# Fitting a helical minibinder to a cysteine hydrolase

A proline sits within a helix on the surface of a cysteine hydrolase from Chloroflexota, offering its ring as a small nonpolar patch. More prolines lie nearby, mixed with charged side chains. This is the target site for a 67-residue minibinder that approaches it with two helices.

Target sequence: MSKQAVLVIDVVRDFTDPKGKVSHPEAAGIVPHIDRLVSAARERGVLVLWVIDRHRPGKPDWELEWVRPHCEEGTPGVELAPPLVPADEDYVIYKRRYSAFVGTDLDLILRDNHIDTLFLTGTKTNVCIRATAQDAFSHNYRVIVPRECVSTDKPHLHEANLEDIDRYMGQVVSLEEALAVLGGEI

Starting binder: GELTEDERYDRLLELWDQYYQAFQALVEALEESAEAEARGDRRRARRLERRIRELERLFAELEEAMQ

Nothing here is measured experimentally; all structures and binding effects are computational predictions. Each design makes one edit to the working design, the best so far, and is compared with it.

## 1. Tyrosine 20 to threonine

If tyrosine 20 were changed to threonine, predicted binding would be about the same. On the binder's first helix, Tyr20 rests against the target's Pro25. The smaller threonine still reaches that proline, while binder Tyr19 picks up target Ala28. A large ring seems unnecessary for this contact, but with no gain, the tyrosine stays.

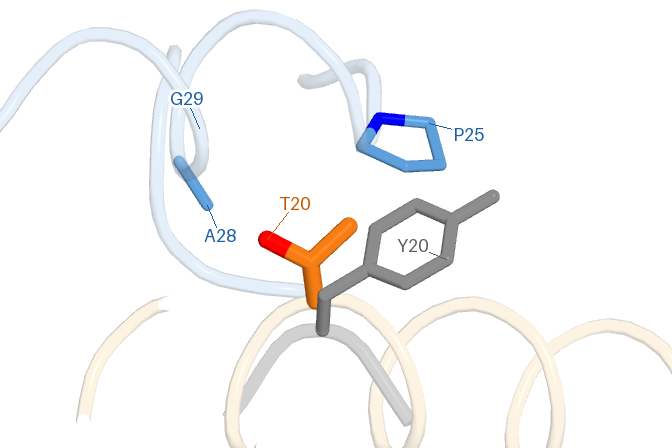
Tyrosine 20 (gray) to threonine (orange), with the target's Pro25, Ala28 and Gly29 in blue. Dashes in these pictures mark polar contacts in a single prediction; only those that persist from model to model count as bonds in the text.

## 2. Arginine 8 to phenylalanine

Honestly, the arginine 8 to phenylalanine mutant looks like a big step backward in the predictions. Arg8, early in the first helix, forms a salt bridge with target Asp35. Phenylalanine has no charge to offer that carboxylate, which may explain why the binder can no longer be placed with confidence.

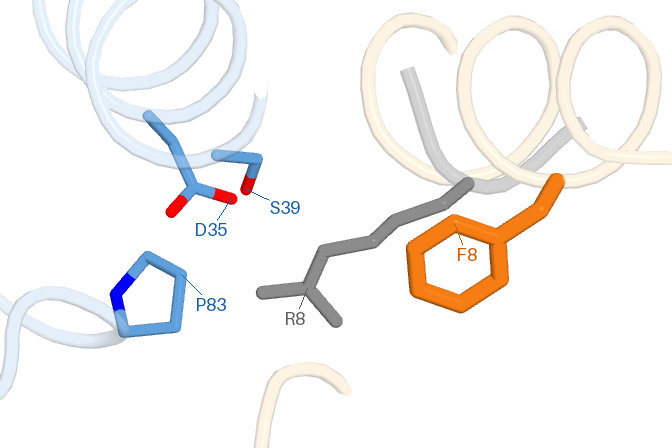
Arginine 8 to phenylalanine, with target Asp35, Ser39 and Pro83.

## 3. Leucine 12 to lysine

The edit under evaluation is leucine 12 to lysine, and the result is predicted to bind far more loosely than the working design. Binder Leu12 nestles among the target's Pro32, Asp35 and Pro83. The lysine version has no reliable bound structure. Although lysine could in principle pair with Asp35, putting a charge between nonpolar proline rings probably costs too much.

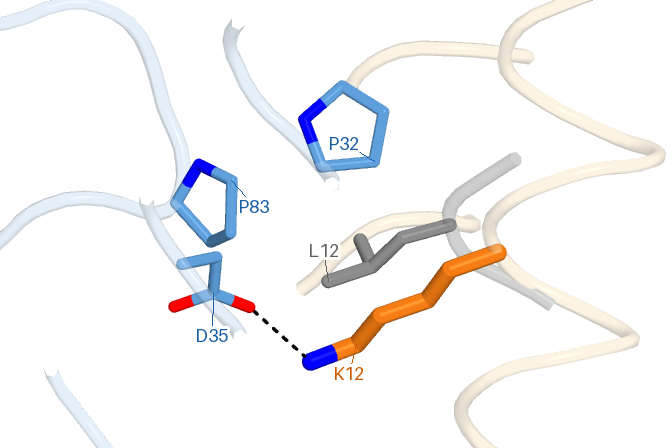
Leucine 12 to lysine, with target Pro32, Asp35 and Pro83.

## 4. Tyrosine 19 to glutamate

For binding to the target, tyrosine 19 to glutamate is predicted to be harmful. Both side chains touch target Pro18, but glutamate brings a negative charge close to target Asp17, and repulsion is a likely cause of the loss.

Neighboring contacts shift too. Binder Phe23 loses the target's Asp17, Ser23 and His24. Binder Trp16 gains target Thr16, while binder Tyr20 hydrogen bonds to that threonine's backbone and reaches Pro18. These additions apparently fail to compensate.

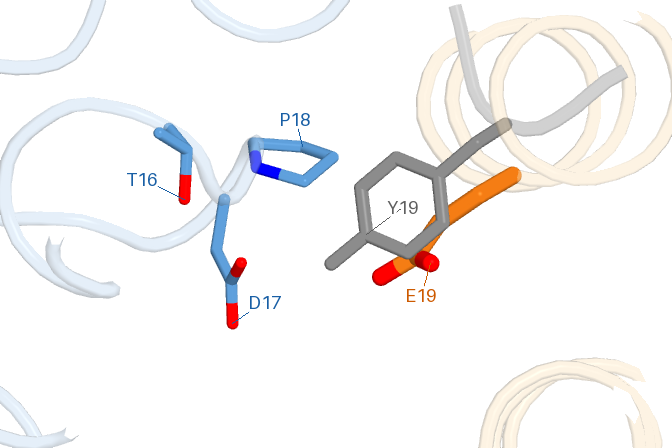
Tyrosine 19 to glutamate, with target Thr16, Asp17 and Pro18.

## 5. Leucine 13 to phenylalanine

The expected effect on affinity of leucine 13 to phenylalanine: strongly detrimental. Binder Leu13 joins Leu12 against target Pro32, and with phenylalanine there, no convincing complex emerges. Both residues are hydrophobic, so the trouble is probably the size and shape of the rigid ring.

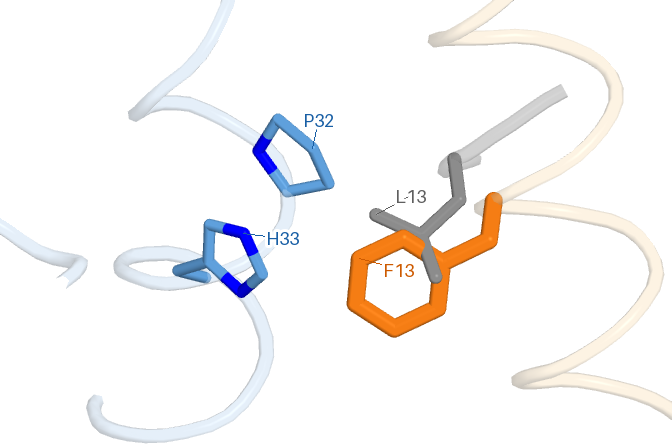
Leucine 13 to phenylalanine, with target Pro32 and His33.

## 6. Tyrosine 9 to isoleucine

If tyrosine 9 were changed to isoleucine, binding would be expected to suffer badly. Binder Tyr9 lies across the target's helical Pro32, His33 and Arg36, and hydrogen bonds to the histidine. Isoleucine leaves the binder's placement uncertain, plausibly because it supplies neither the flat ring nor the hydroxyl.

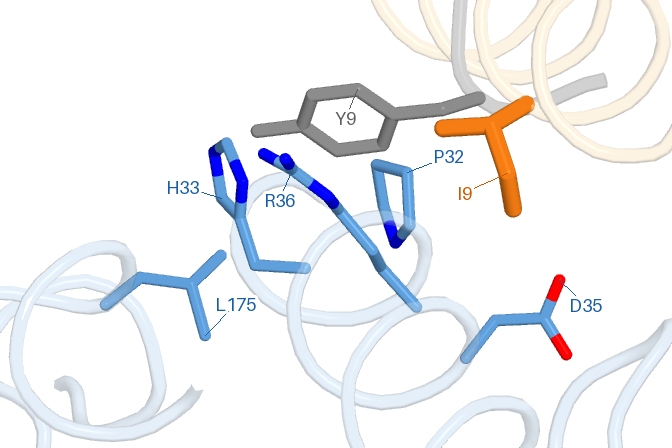
Tyrosine 9 to isoleucine, with target Pro32, His33, Asp35, Arg36 and Leu175.

## 7. Aspartate 6 to phenylalanine

The aspartate 6 to phenylalanine mutant, as modelled, looks like a step backward. Near the start of the first helix, Asp6 makes a salt bridge with target Arg36. Aromatic rings can stack against arginine, but this one finds no lasting contact, so the edit appears to give up a charge pair for nothing.

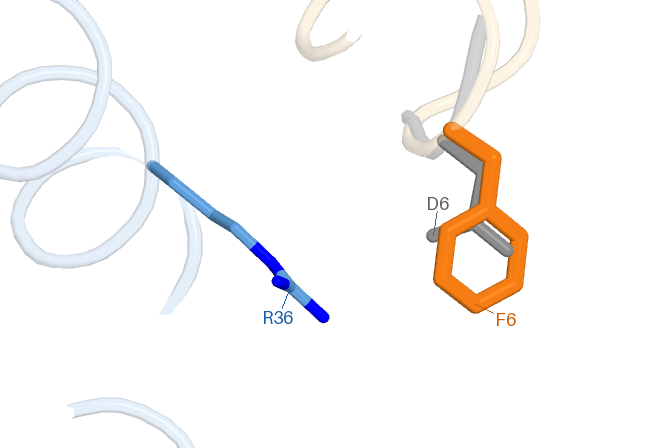
Aspartate 6 to phenylalanine, with target Arg36.

## 8. Tyrosine 9 to tryptophan

Here the edit is tyrosine 9 to tryptophan, and the computed result is a much looser binder than the working design. No dependable bound arrangement is found, so aromatic character alone seems insufficient. Tryptophan is bulkier and holds its hydrogen bond donor elsewhere, which may prevent it from matching tyrosine's fit against target His33.

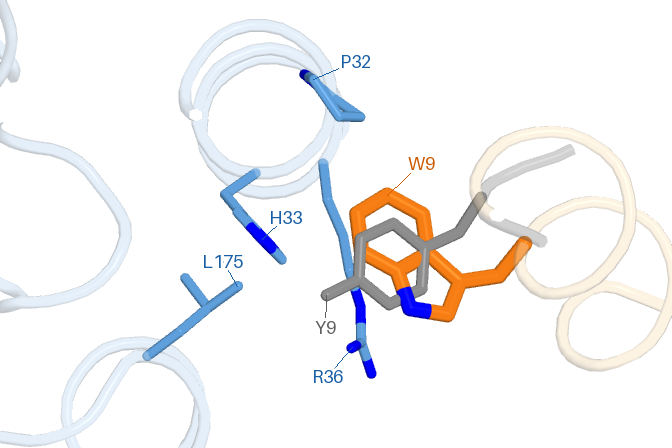
Tyrosine 9 to tryptophan, with target Pro32, His33, Arg36 and Leu175.

## 9. Tyrosine 9 to glutamate

For predicted binding, tyrosine 9 to glutamate is very harmful. A negative charge might seem suited to the target's His33 and Arg36, yet the binder again lacks a trustworthy position. With aliphatic, larger aromatic and acidic replacements all faring poorly, this spot likely depends on tyrosine's particular combination of ring and hydroxyl.

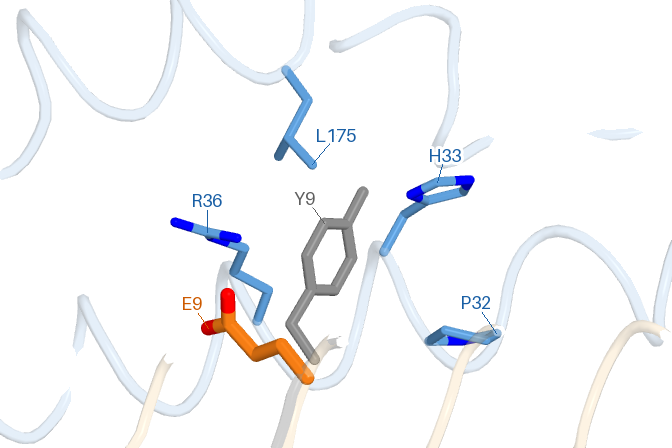
Tyrosine 9 to glutamate, laid onto the earlier design's pose, with target Pro32, His33, Arg36 and Leu175.

## 10. Methionine 66 to glutamine

The computed effect on affinity of methionine 66 to glutamine: detrimental. At the end of the second helix, Met66 leans on the target's loop residue Pro82. Glutamine, similar in length but polar, only grazes Pro82 and Pro83, and may be a poorer match for their rings.

Elsewhere, binder Trp16 loses target Ala81 and Pro82, including a backbone hydrogen bond, while binder Tyr19 and Phe23 gain target Ala28. With so much shifting, no single contact can take the blame.

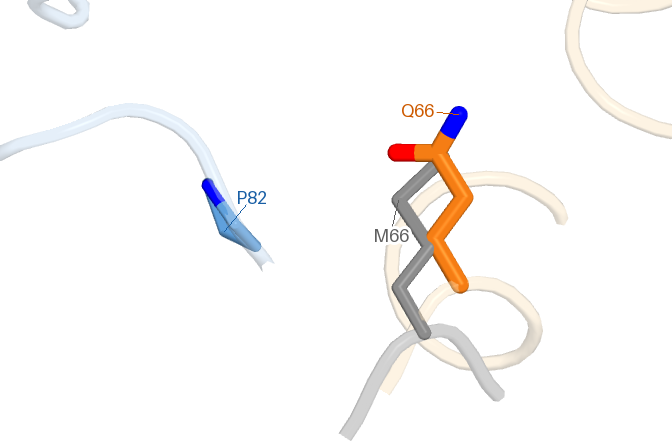
Methionine 66 to glutamine, with target Pro82.

## 11. Leucine 26 to phenylalanine

If leucine 26 were changed to phenylalanine, binding would be expected to improve. Farther along the first helix, Leu26 touches target Pro18. Phenylalanine keeps that contact and extends to target Lys19, so the gain plausibly comes from covering more of this loop with a broad nonpolar face. Phe26 enters the working design.

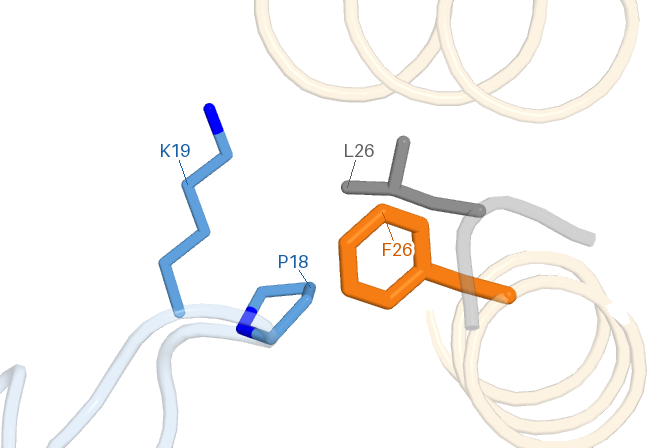
Leucine 26 to phenylalanine, with target Pro18 and Lys19.

## 12. Aspartate 6 to lysine

Honestly, the aspartate 6 to lysine mutant looks like a setback for predicted binding. The salt bridge to target Arg36 disappears, and lysine finds no consistent partner. Repulsion could contribute, but neutral phenylalanine also does worse here, so losing the charge pair is the simpler explanation. Asp6 stays.

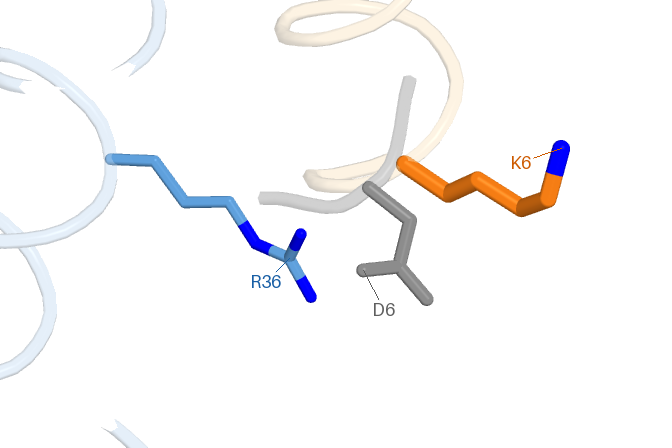
Aspartate 6 to lysine, with target Arg36.

## 13. Glutamine 24 to methionine

This design tests glutamine 24 to methionine, and it is predicted to bind more tightly than the working design. Both side chains sit against target Pro25, so the contacts alone do not explain the gain. Methionine's flexible, nonpolar chain may simply suit a proline ring better than an amide does. Met24 is carried forward with Phe26.

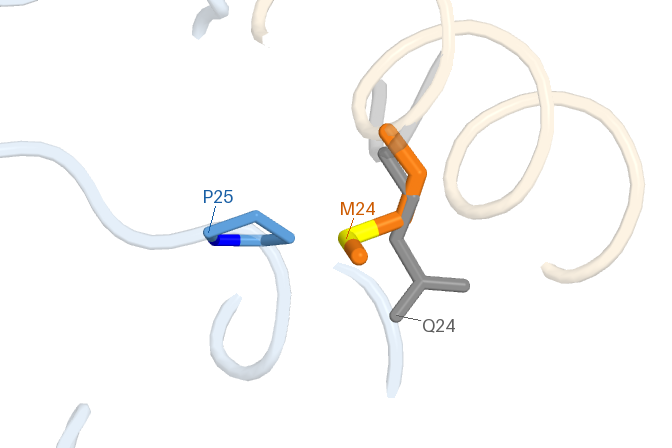
Glutamine 24 to methionine, with target Pro25.

## 14. Tryptophan 16 to alanine

For binding to the target, tryptophan 16 to alanine is computed to be beneficial. In the middle of the first helix's binding face, Trp16 touches the target's Ala28, Val31, Pro32, Ala81 and Pro82, and hydrogen bonds to the Pro82 backbone. Alanine retains only Pro32. Binder Met66 also loses Pro82, while binder Tyr19 gains Ala28.

The contacts offer no clear reason for the improvement. One possibility is that removing the bulky ring lets the helix settle more comfortably. Ala16 joins the working design.

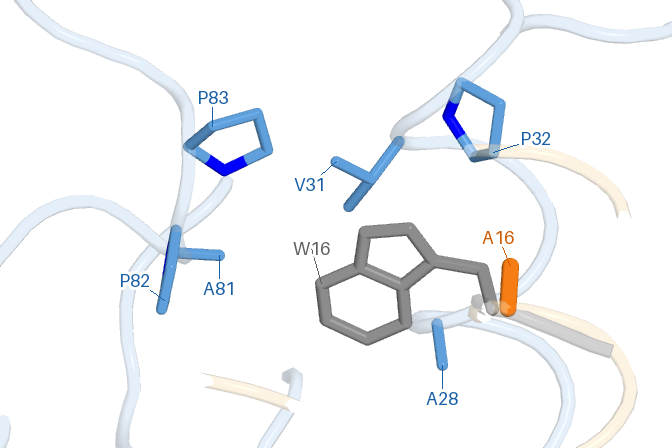
Tryptophan 16 to alanine, with target Ala28, Val31, Pro32, Ala81, Pro82 and Pro83.

## 15. Tyrosine 20 to phenylalanine

The effect on affinity of tyrosine 20 to phenylalanine: essentially none expected. In the working design, Tyr20 now lies against target Pro25 and Glu26, and phenylalanine does the same. The hydroxyl appears to add little, and the edit is not kept.

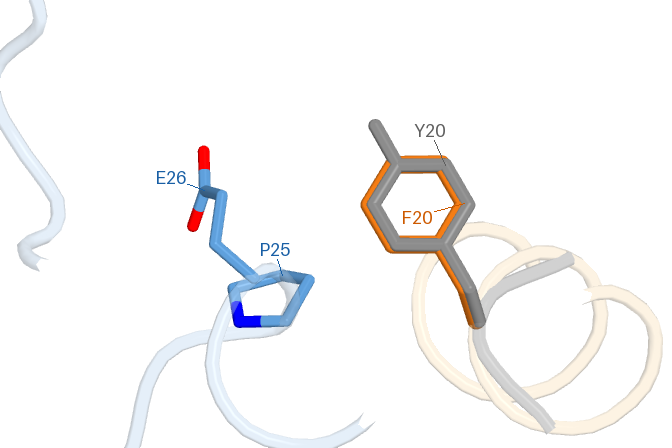
Tyrosine 20 to phenylalanine, with target Pro25 and Glu26.

## What this target wants from a binder

The best of the series is design 14, which combines leucine 26 to phenylalanine, glutamine 24 to methionine and tryptophan 16 to alanine. Its predicted binding is far better than the starting binder's, and its interface is modelled with confidence.

Final binder: GELTEDERYDRLLELADQYYQAFMAFVEALEESAEAEARGDRRRARRLERRIRELERLFAELEEAMQ

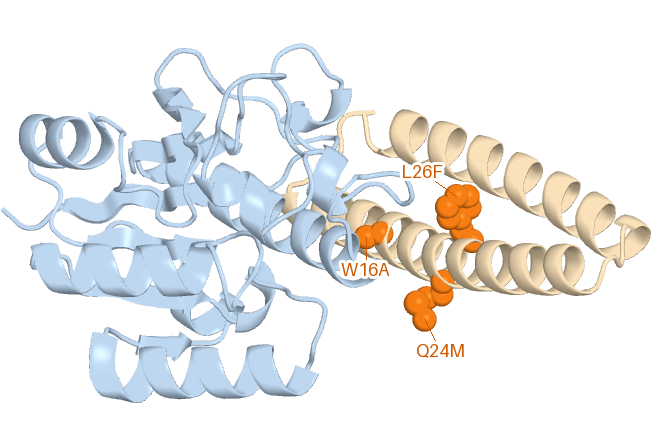
The final complex, with the target pale blue, the binder pale orange and the side chains that differ from the start as orange spheres.

The predictions favor a close fit to the target helix around Pro32. Binder Tyr9 supplies a ring and a hydrogen bond to target His33, while binder Leu12 and Leu13 provide aliphatic packing. Beside them, binder Arg8 pairs with target Asp35, and binder Asp6 with target Arg36.

Farther along the binder, the predictions prefer small alanine to tryptophan at 16, methionine at 24 against target Pro25, and phenylalanine at 26 over target Pro18 and Lys19. Position 20 tolerates both threonine and phenylalanine. Methionine beats glutamine at 66 in the starting binder, though it is outside the final interface. Binder Phe23 and Phe59 also cover target Pro18, and binder Glu56 and Glu63 pair with target Lys19 and Arg13 respectively, but no edit tests their importance.

The changes to avoid, by these predictions, are breaking the salt bridges at binder positions 6 and 8, replacing Tyr9, putting a positive charge at 12 or a bulky ring at 13, and placing an acid at 19 beside the target's Asp17.